The target is a transcriptional regulator of the TetR family from Burkholderiales, and the sequence shown may be just one domain of it. Its site spans several helices and their neighboring loops, combining acidic side chains, a nonpolar patch and a glycine-rich stretch with exposed backbone.

Target sequence: MRKSRQEAAETRQRIVESASVRFRENGIDATALADLMAQAGLSHGGFYKHFASKEQVVLESLELASNALRDGMSTALEGKGGINAAVAAYLSAEHRDNPGGGCPFVALSGELARGSEEVRHAATEGIERLIAMFASEIDAPPAAAKKRALLMVSTMIGALSLARMVDDATLSDTILREARKALAQ

The starting binder is a helical miniprotein of 66 residues: MTKEERRKARRKERVERAEAYLQRLREDYRREHGDGGDDDPEVQRFLAQAGWMAYLAVKVHKEDQA

Predicted starting complex, target first:
Amino acid sequence: MRKSRQEAAETRQRIVESASVRFRENGIDATALADLMAQAGLSHGGFYKHFASKEQVVLESLELASNALRDGMSTALEGKGGINAAVAAYLSAEHRDNPGGGCPFVALSGELARGSEEVRHAATEGIERLIAMFASEIDAPPAAAKKRALLMVSTMIGALSLARMVDDATLSDTILREARKALAQ
Amino acid sequence: MTKEERRKARRKERVERAEAYLQRLREDYRREHGDGGDDDPEVQRFLAQAGWMAYLAVKVHKEDQA
Repeated sequence: MRKSRQEAAETRQRIVESASVRFRENGIDATALADLMAQAGLSHGGFYKHFASKEQVVLESLELASNALRDGMSTALEGKGGINAAVAAYLSAEHRDNPGGGCPFVALSGELARGSEEVRHAATEGIERLIAMFASEIDAPPAAAKKRALLMVSTMIGALSLARMVDDATLSDTILREARKALAQ
Repeated sequence: MTKEERRKARRKERVERAEAYLQRLREDYRREHGDGGDDDPEVQRFLAQAGWMAYLAVKVHKEDQA
């Protein structure tokens, strides 16, 4: 009984983590529940033992990805190079080319925008926390720091989205480079 | 506790979470593809790709320790 409950919790965690990567790689609608369960090494019938709905998995996957984004960016902001290094890491070829481990707001922007109230609320909270985190590292009065952080986060998301979207590698690299330059402190 | 002590504690927690997550991703990779060493280039490539934000947190932390 106790081992079975612990095993179920570990299994549930693996499903959420796998889903978080797969949703960012392939989109939410394109990711079938059966595939998520199979990838976790489980039968189809086990899904509803762990989750009430696909939306529950979406919300938990988004929270996990949003938290990982904040942890990565917070650590980068505190490191050598400060905010310039954090922006450069976000607007990097490595992040552009690896959506499954990156920012959920870029990877899922369209599906989040069309999501339920619960999904949009979760996205809002994640985005607000990201903006506040960048604002806390800007040496300016609070209102000015927030306005600048809003612009920075908006530009980072927009530039990365465009850099993934275009089929011209030179244009893609140029978009990232120009955005990094424009945001440089 | 000072502001600096609180900042260090929060950073330690973030890095520990990132390391734990990367370890779970490594275990998932092994489950699908069989055993590889921790330093296997294919395992490291997978971690950098699927766990990019966690990988970044650990990488930056290690660079600051140097």

Every structure and every effect on binding described here comes from a prediction model, so each is presumably a reasonable guess, but none has been measured. Each mutant is made from the running best, initially the starting design, and compared with it.

## Arg7 to Phe

Arg7, in the binder's first helix, packs against the target's Glu78 and forms salt bridges with Glu78 and Glu137. What happens when an aromatic ring takes its place, in Arg7 to Phe?

The mutant is predicted to bind about as tightly as the starting design, which remains the running best. Phe7 still lies against Glu78, but the salt bridges are gone, and the binder's distant Asp64 loses its contacts too. Exposed charge pairs compete with water, which may be why these seem to contribute little.

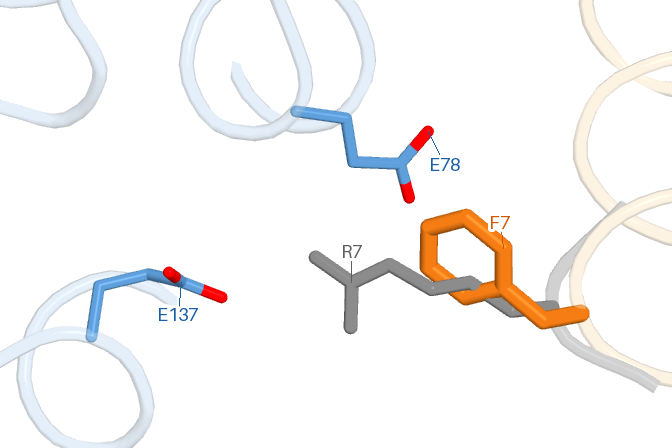
Arg7 to Phe is shown near the target's Glu78 and Glu137, with the old side chain gray, the new one orange and target residues blue. Dashes in these pictures mark polar contacts in a single prediction; some don't hold up in repeat predictions, and the text doesn't count them.

## Asp64 to Gln

Near the end of the binder's third helix, Asp64 rests on the target's Gly79 and hydrogen bonds to the backbone of Lys80. Can a longer, neutral side chain do the same job, with Asp64 to Gln?

Predicted binding is weaker, so Asp64 stays. Gln64 keeps the contact with Gly79 but lacks the hydrogen bond. A short carboxylate may be better placed to meet this loop's backbone, although the previous mutant lost the same bond without an evident penalty, so that is probably not the whole explanation.

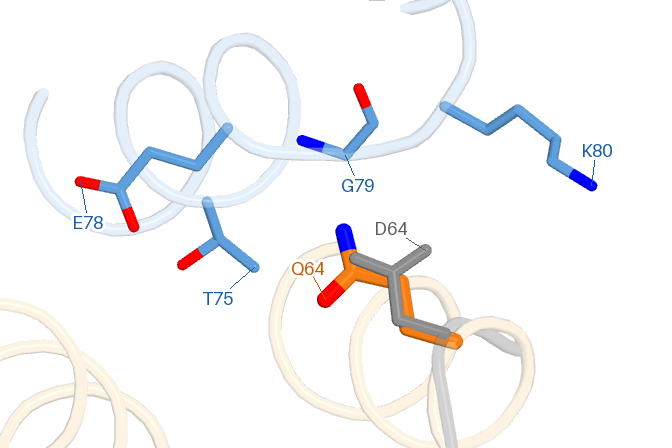
Asp64 to Gln appears with the target's Thr75, Glu78, Gly79 and Lys80.

## Gln49 to Arg

Gln49, in the binder's second helix, packs on the target's Asn98, while its backbone hydrogen bonds to that of Gly101. What does a positive charge do here, in Gln49 to Arg?

This mutant is predicted to bind more tightly and becomes the running best. Arg49 preserves both interactions and adds a salt bridge to the target's Glu25. The likely benefit is that a long, basic side chain reaches an acidic partner without disturbing the backbone pairing. Elsewhere, the binder's Arg7 lets go of Glu137.

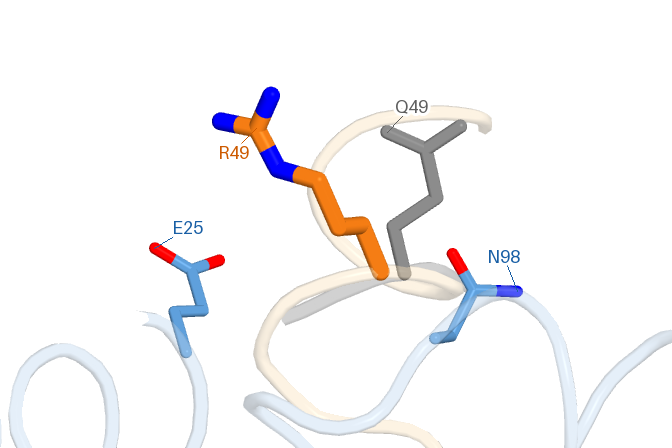
Gln49 to Arg is drawn beside the target's Glu25 and Asn98.

## Ala57 to His

The small Ala57, in the binder's third helix, sits against the target's Thr75. How does this spot respond to a larger, polar ring, with Ala57 to His?

The mutant is predicted to bind much more weakly, and alanine is kept. His57 does gain a hydrogen bond to Thr75, but its neighbors rearrange. The binder's Trp52 loses its backbone bond to the target's Gly101, Met53 leaves Ala68 for Gly72, and Val60 comes away from Ala76. The ring probably needs more room than it has and shifts the helix, at a cost the new bond cannot repay.

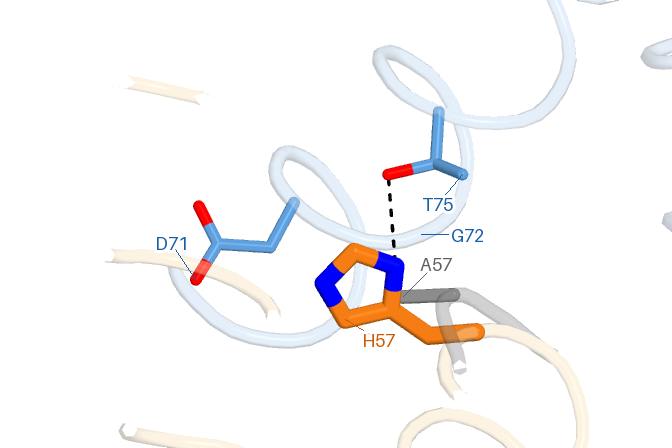
Ala57 to His is shown with the target's Asp71, Gly72 and Thr75.

## Arg24 to Leu

Arg24, in the binder's first helix, both packs on the target's Glu17 and forms a salt bridge with it. Is packing alone enough, as in Arg24 to Leu?

Weaker binding is predicted, and the running best keeps its arginine. Leu24 touches Glu17 but cannot pair with its charge. That pairing may matter because the binder's acidic Asp28 also lies near Glu17 in the starting design. Distant contacts change as well, including the loss of those made by the binder's Asp64, so the cause may not be purely local.

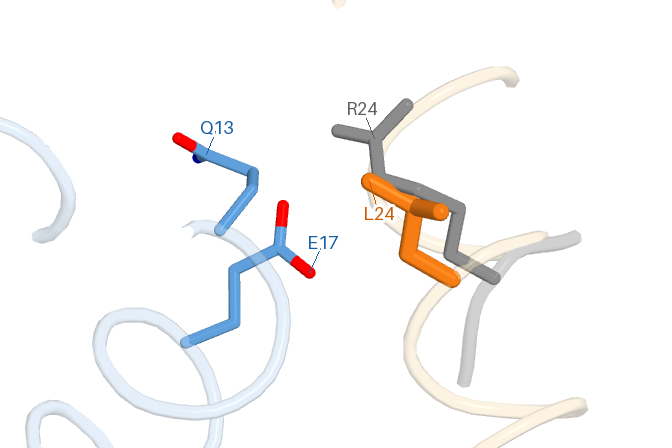
Arg24 to Leu appears next to the target's Gln13 and Glu17.

## Arg7 to Met

In the running best, the binder's Arg7 packs on the target's Glu78 and pairs with its charge. How does a flexible, uncharged chain compare, with Arg7 to Met?

Predicted binding hardly changes, so Arg7 remains. Met7 keeps the packing and gives up the salt bridge. Taken with the phenylalanine mutant, this suggests that the position does not need a positive charge.

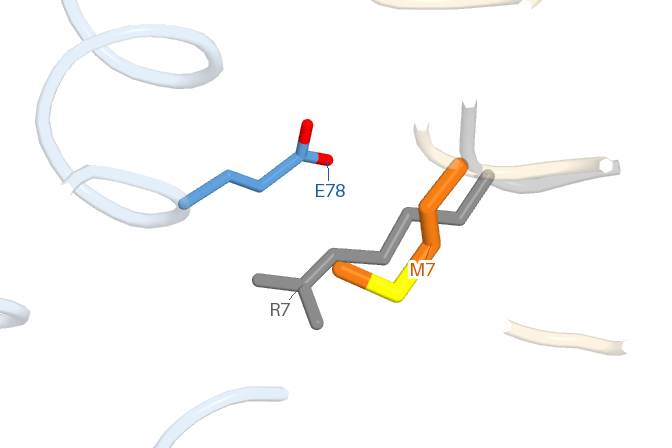
Arg7 to Met is drawn against the target's Glu78.

## Arg11 to Gln

One helical turn along, the binder's Arg11 only grazes the target's Glu78. What follows from removing its charge, with Arg11 to Gln?

The mutant is predicted to bind more tightly, and Gln11 is carried forward. The glutamine is just as marginal a neighbor of Glu78, so the contacts do not explain the gain. One possibility is that it eases repulsion within a stretch of binder helix crowded with arginines and lysines.

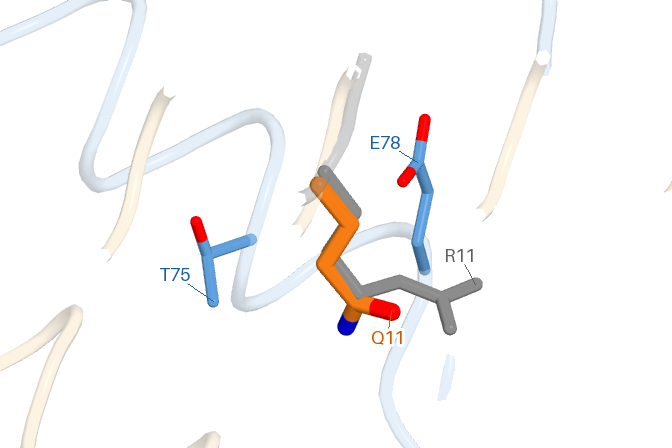
Arg11 to Gln is shown near the target's Thr75 and Glu78.

## Val15 to Ala

Val15, also in the binder's first helix, has no lasting contact with the target. Does trimming it matter, in Val15 to Ala?

The model predicts much weaker binding, and valine stays. Ala15 makes no steady target contact either, but the binder's Ala57 loses its packing on Thr75, while its Asp28 gains a salt bridge to the target's Arg14 and sits near the like-charged Glu17. Val15 may help hold the binder's helices in position, a role that target contacts alone would not reveal.

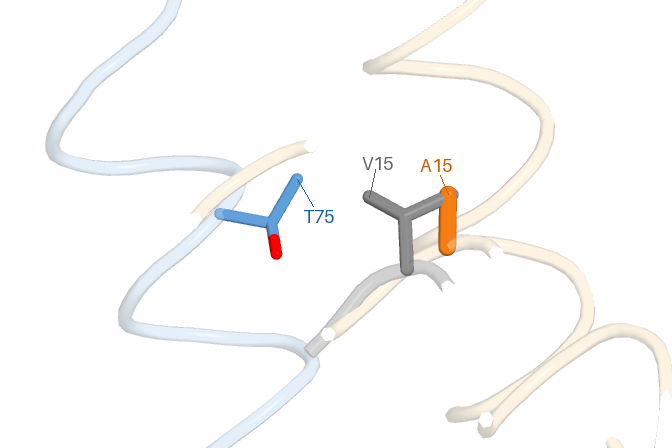
Val15 to Ala appears with the target's Thr75.

## Trp52 to Phe and Met53 to Phe

These binder residues lie in the third helix, at the center of the interface. Trp52 packs on the target's Glu94, His95 and Gly101, Met53 nestles among Ala68, Leu69, Met73, His95 and Gly102, and both form backbone hydrogen bonds with Gly101. What comes of Trp52 to Phe together with Met53 to Phe?

The double mutant is predicted to bind more weakly, and neither replacement is kept. Phe52 retains the tryptophan's contacts. Phe53 reaches additional target residues, Gly72, Tyr90 and Cys103, but loses its backbone bond to Gly101. A rigid ring may fit this pocket less well than flexible methionine, though the effects of the two replacements cannot be separated.

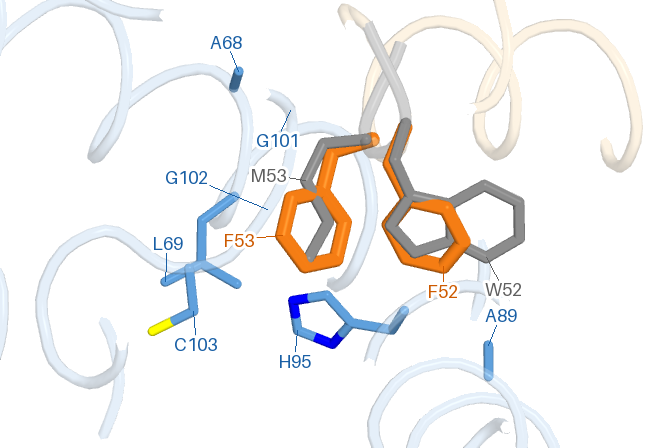
Trp52 to Phe and Met53 to Phe are shown among the target's Ala68, Leu69, Ala89, His95, Gly101, Gly102 and Cys103.

## Arg49 to Val and Ala50 to Val

The binder's Arg49 pairs with the target's Glu25 and bonds to Gly101 through its backbone, while the adjacent Ala50 touches the target's Val21. How does the second helix take Arg49 to Val along with Ala50 to Val?

Binding is predicted to be far weaker, so both replacements are dropped. The model cannot place this mutant on the target with confidence, which leaves no new contacts to interpret. Valine cannot form the salt bridge, and adjacent side chains that branch so close to the backbone may strain the helix. Either replacement, or both, could be responsible.

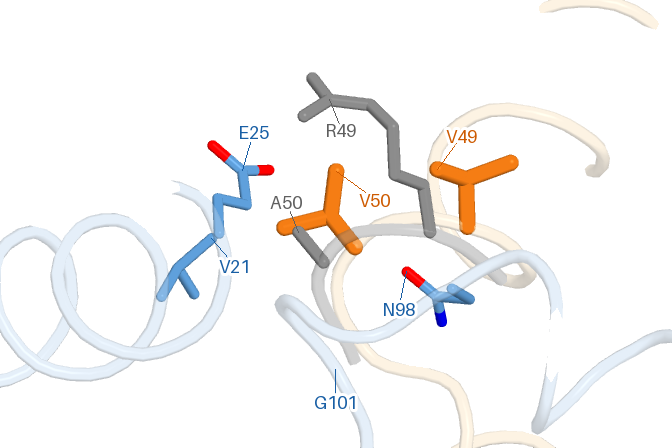
Arg49 to Val and Ala50 to Val are drawn with the target's Val21, Glu25, Asn98 and Gly101.

## Arg14 to Ala and Tyr55 to Leu

The binder's Arg14 lies on the target's Asp71 and Ser74 and forms a salt bridge with Glu78. Tyr55, in the binder's third helix, makes no consistent target contact. What is the effect of combining Arg14 to Ala with Tyr55 to Leu?

Tighter binding is predicted, making this double mutant the running best. Ala14 touches only Asp71, and Leu55 stays clear of the target. Elsewhere, the binder's Trp52 gains packing on Ala89 and Arg49 on Glu25, while Met53 loses touch with His95. The smaller side chains may let the binder settle more comfortably, but neither can be credited alone.

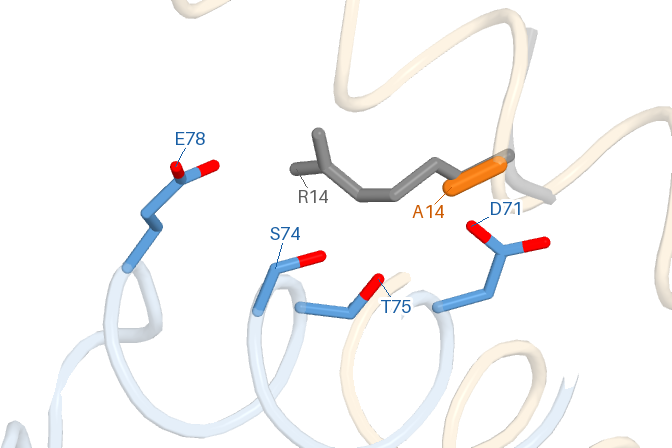
Arg14 to Ala is shown beside the target's Asp71, Ser74, Thr75 and Glu78.

## Trp52 to Tyr

The binder's Trp52 now packs on the target's Ala89, Glu94, His95 and Gly101, with its backbone bonded to Gly101. What does a smaller ring bearing a hydroxyl offer, in Trp52 to Tyr?

The mutant is predicted to bind about equally well, and Trp52 is retained. Tyr52 keeps most of these contacts, trading the packing on Ala89 for hydrogen bonds to that residue's backbone and to Ser92. The new polar interactions may roughly offset the smaller ring surface.

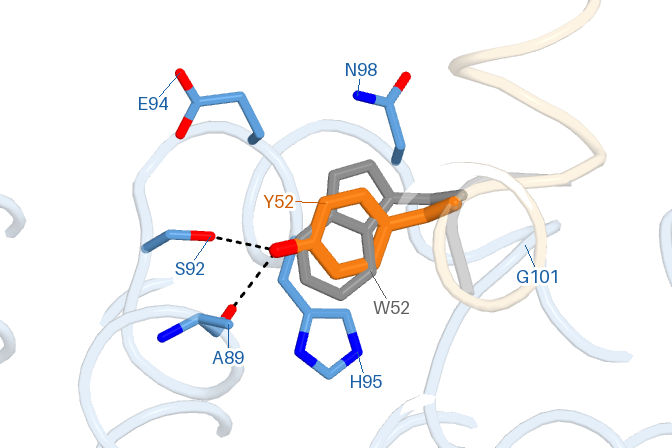
Trp52 to Tyr appears among the target's Ala89, Ser92, Glu94, His95, Asn98 and Gly101.

## Gly51 to Ser

Gly51 forms the link between the binder's second and third helices and just brushes the target's Gly101. How does this turn respond to a side chain, with Gly51 to Ser?

Predicted binding weakens, so glycine stays. Ser51 makes only glancing contact with Ala68 and Gly101. The binder's Met53 regains His95, but Ala50 loses its packing on Val21 and Arg24 its packing on Glu17. Glycine can adopt backbone angles that are costly for other residues, and this turn may depend on them.

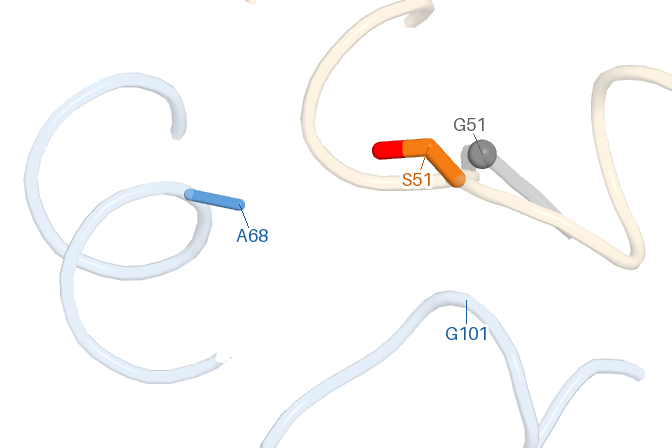
Gly51 to Ser is drawn near the target's Ala68 and Gly101.

## Ala50 to Gln

The binder's Ala50 rests against the target's Val21. Is there room for a longer, polar side chain, as in Ala50 to Gln?

No clear change in binding is predicted, and the running best keeps Ala50. Gln50 packs on Val21 as alanine does. Elsewhere, the binder's Gln11 gains a hydrogen bond to Glu78, while Arg49 loses its packing on Glu25. The position seems to accommodate extra length without profiting from it.

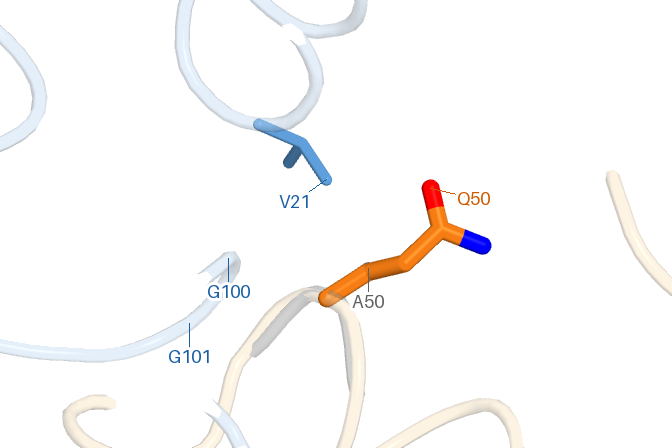
Ala50 to Gln is shown with the target's Val21, Gly100 and Gly101.

## Arg49 to Lys

The binder's Arg49 packs on the target's Glu25, forms a salt bridge with it and bonds to Gly101 through its backbone. Will another basic residue serve, with Arg49 to Lys?

The two are predicted to bind about as tightly as each other, so arginine stays. Lys49 keeps the salt bridge and the backbone bond, though the packing on Glu25 is lost, as is a distant bond from the binder's Ala66 to Lys80. A positive charge within reach of Glu25 appears to matter more than which residue supplies it.

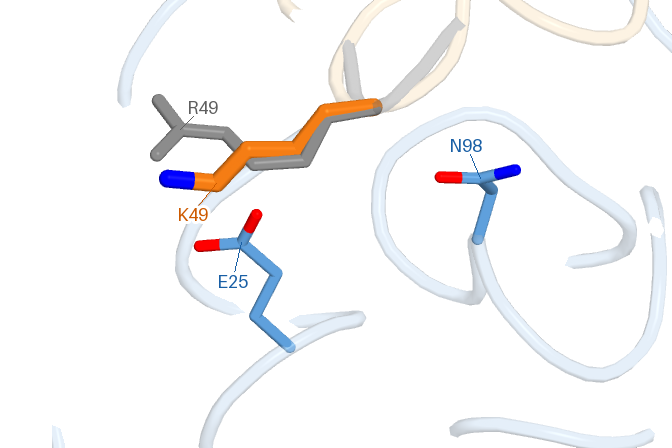
Arg49 to Lys appears beside the target's Glu25 and Asn98.

## What the target wants

The best design overall carries Arg11 to Gln, Arg14 to Ala, Gln49 to Arg and Tyr55 to Leu. It is predicted to bind much more tightly than the starting design, and its interface is modelled with confidence.

Its sequence is: MTKEERRKARQKEAVERAEAYLQRLREDYRREHGDGGDDDPEVQRFLARAGWMALLAVKVHKEDQA

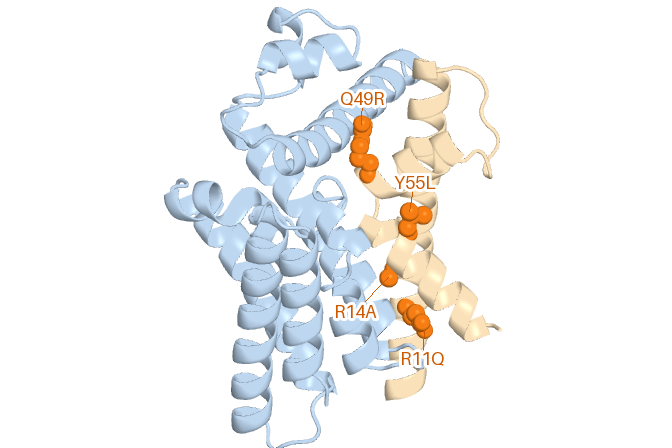
The final complex is shown with the target pale blue, the binder pale orange and the side chains that differ from the start as orange spheres.

The predictions favor a binder whose backbone at positions 49, 52 and 53 hydrogen bonds to the target's Gly101. Around that anchor, they favor Arg or Lys at binder position 49 to meet Glu25, glycine at the 51 turn, Trp or Tyr at 52, and methionine at 53 in the nonpolar pocket by Leu69 and Met73. The binder's third helix then lies close along the target through Leu56, a small Ala57 and Val60, with Asp64 reaching the backbone of Lys80.

In the binder's first helix, the predictions favor keeping Arg24 opposite the target's Glu17 and keeping Val15, despite its lack of target contact. Positive charge near the target's Glu78 looks less useful: binder position 7 tolerates Phe or Met, Gln is preferred at 11, and Ala14 is favored in combination with Leu55.

The changes to avoid, on these predictions, are a bulky ring at binder position 57, shrinking Val15, a side chain at 51, removing the charge at 24 or 64, and paired valines at 49 and 50 or paired phenylalanines at 52 and 53. An added contact seems to be of little use if it displaces the backbone bonds and close packing already in place.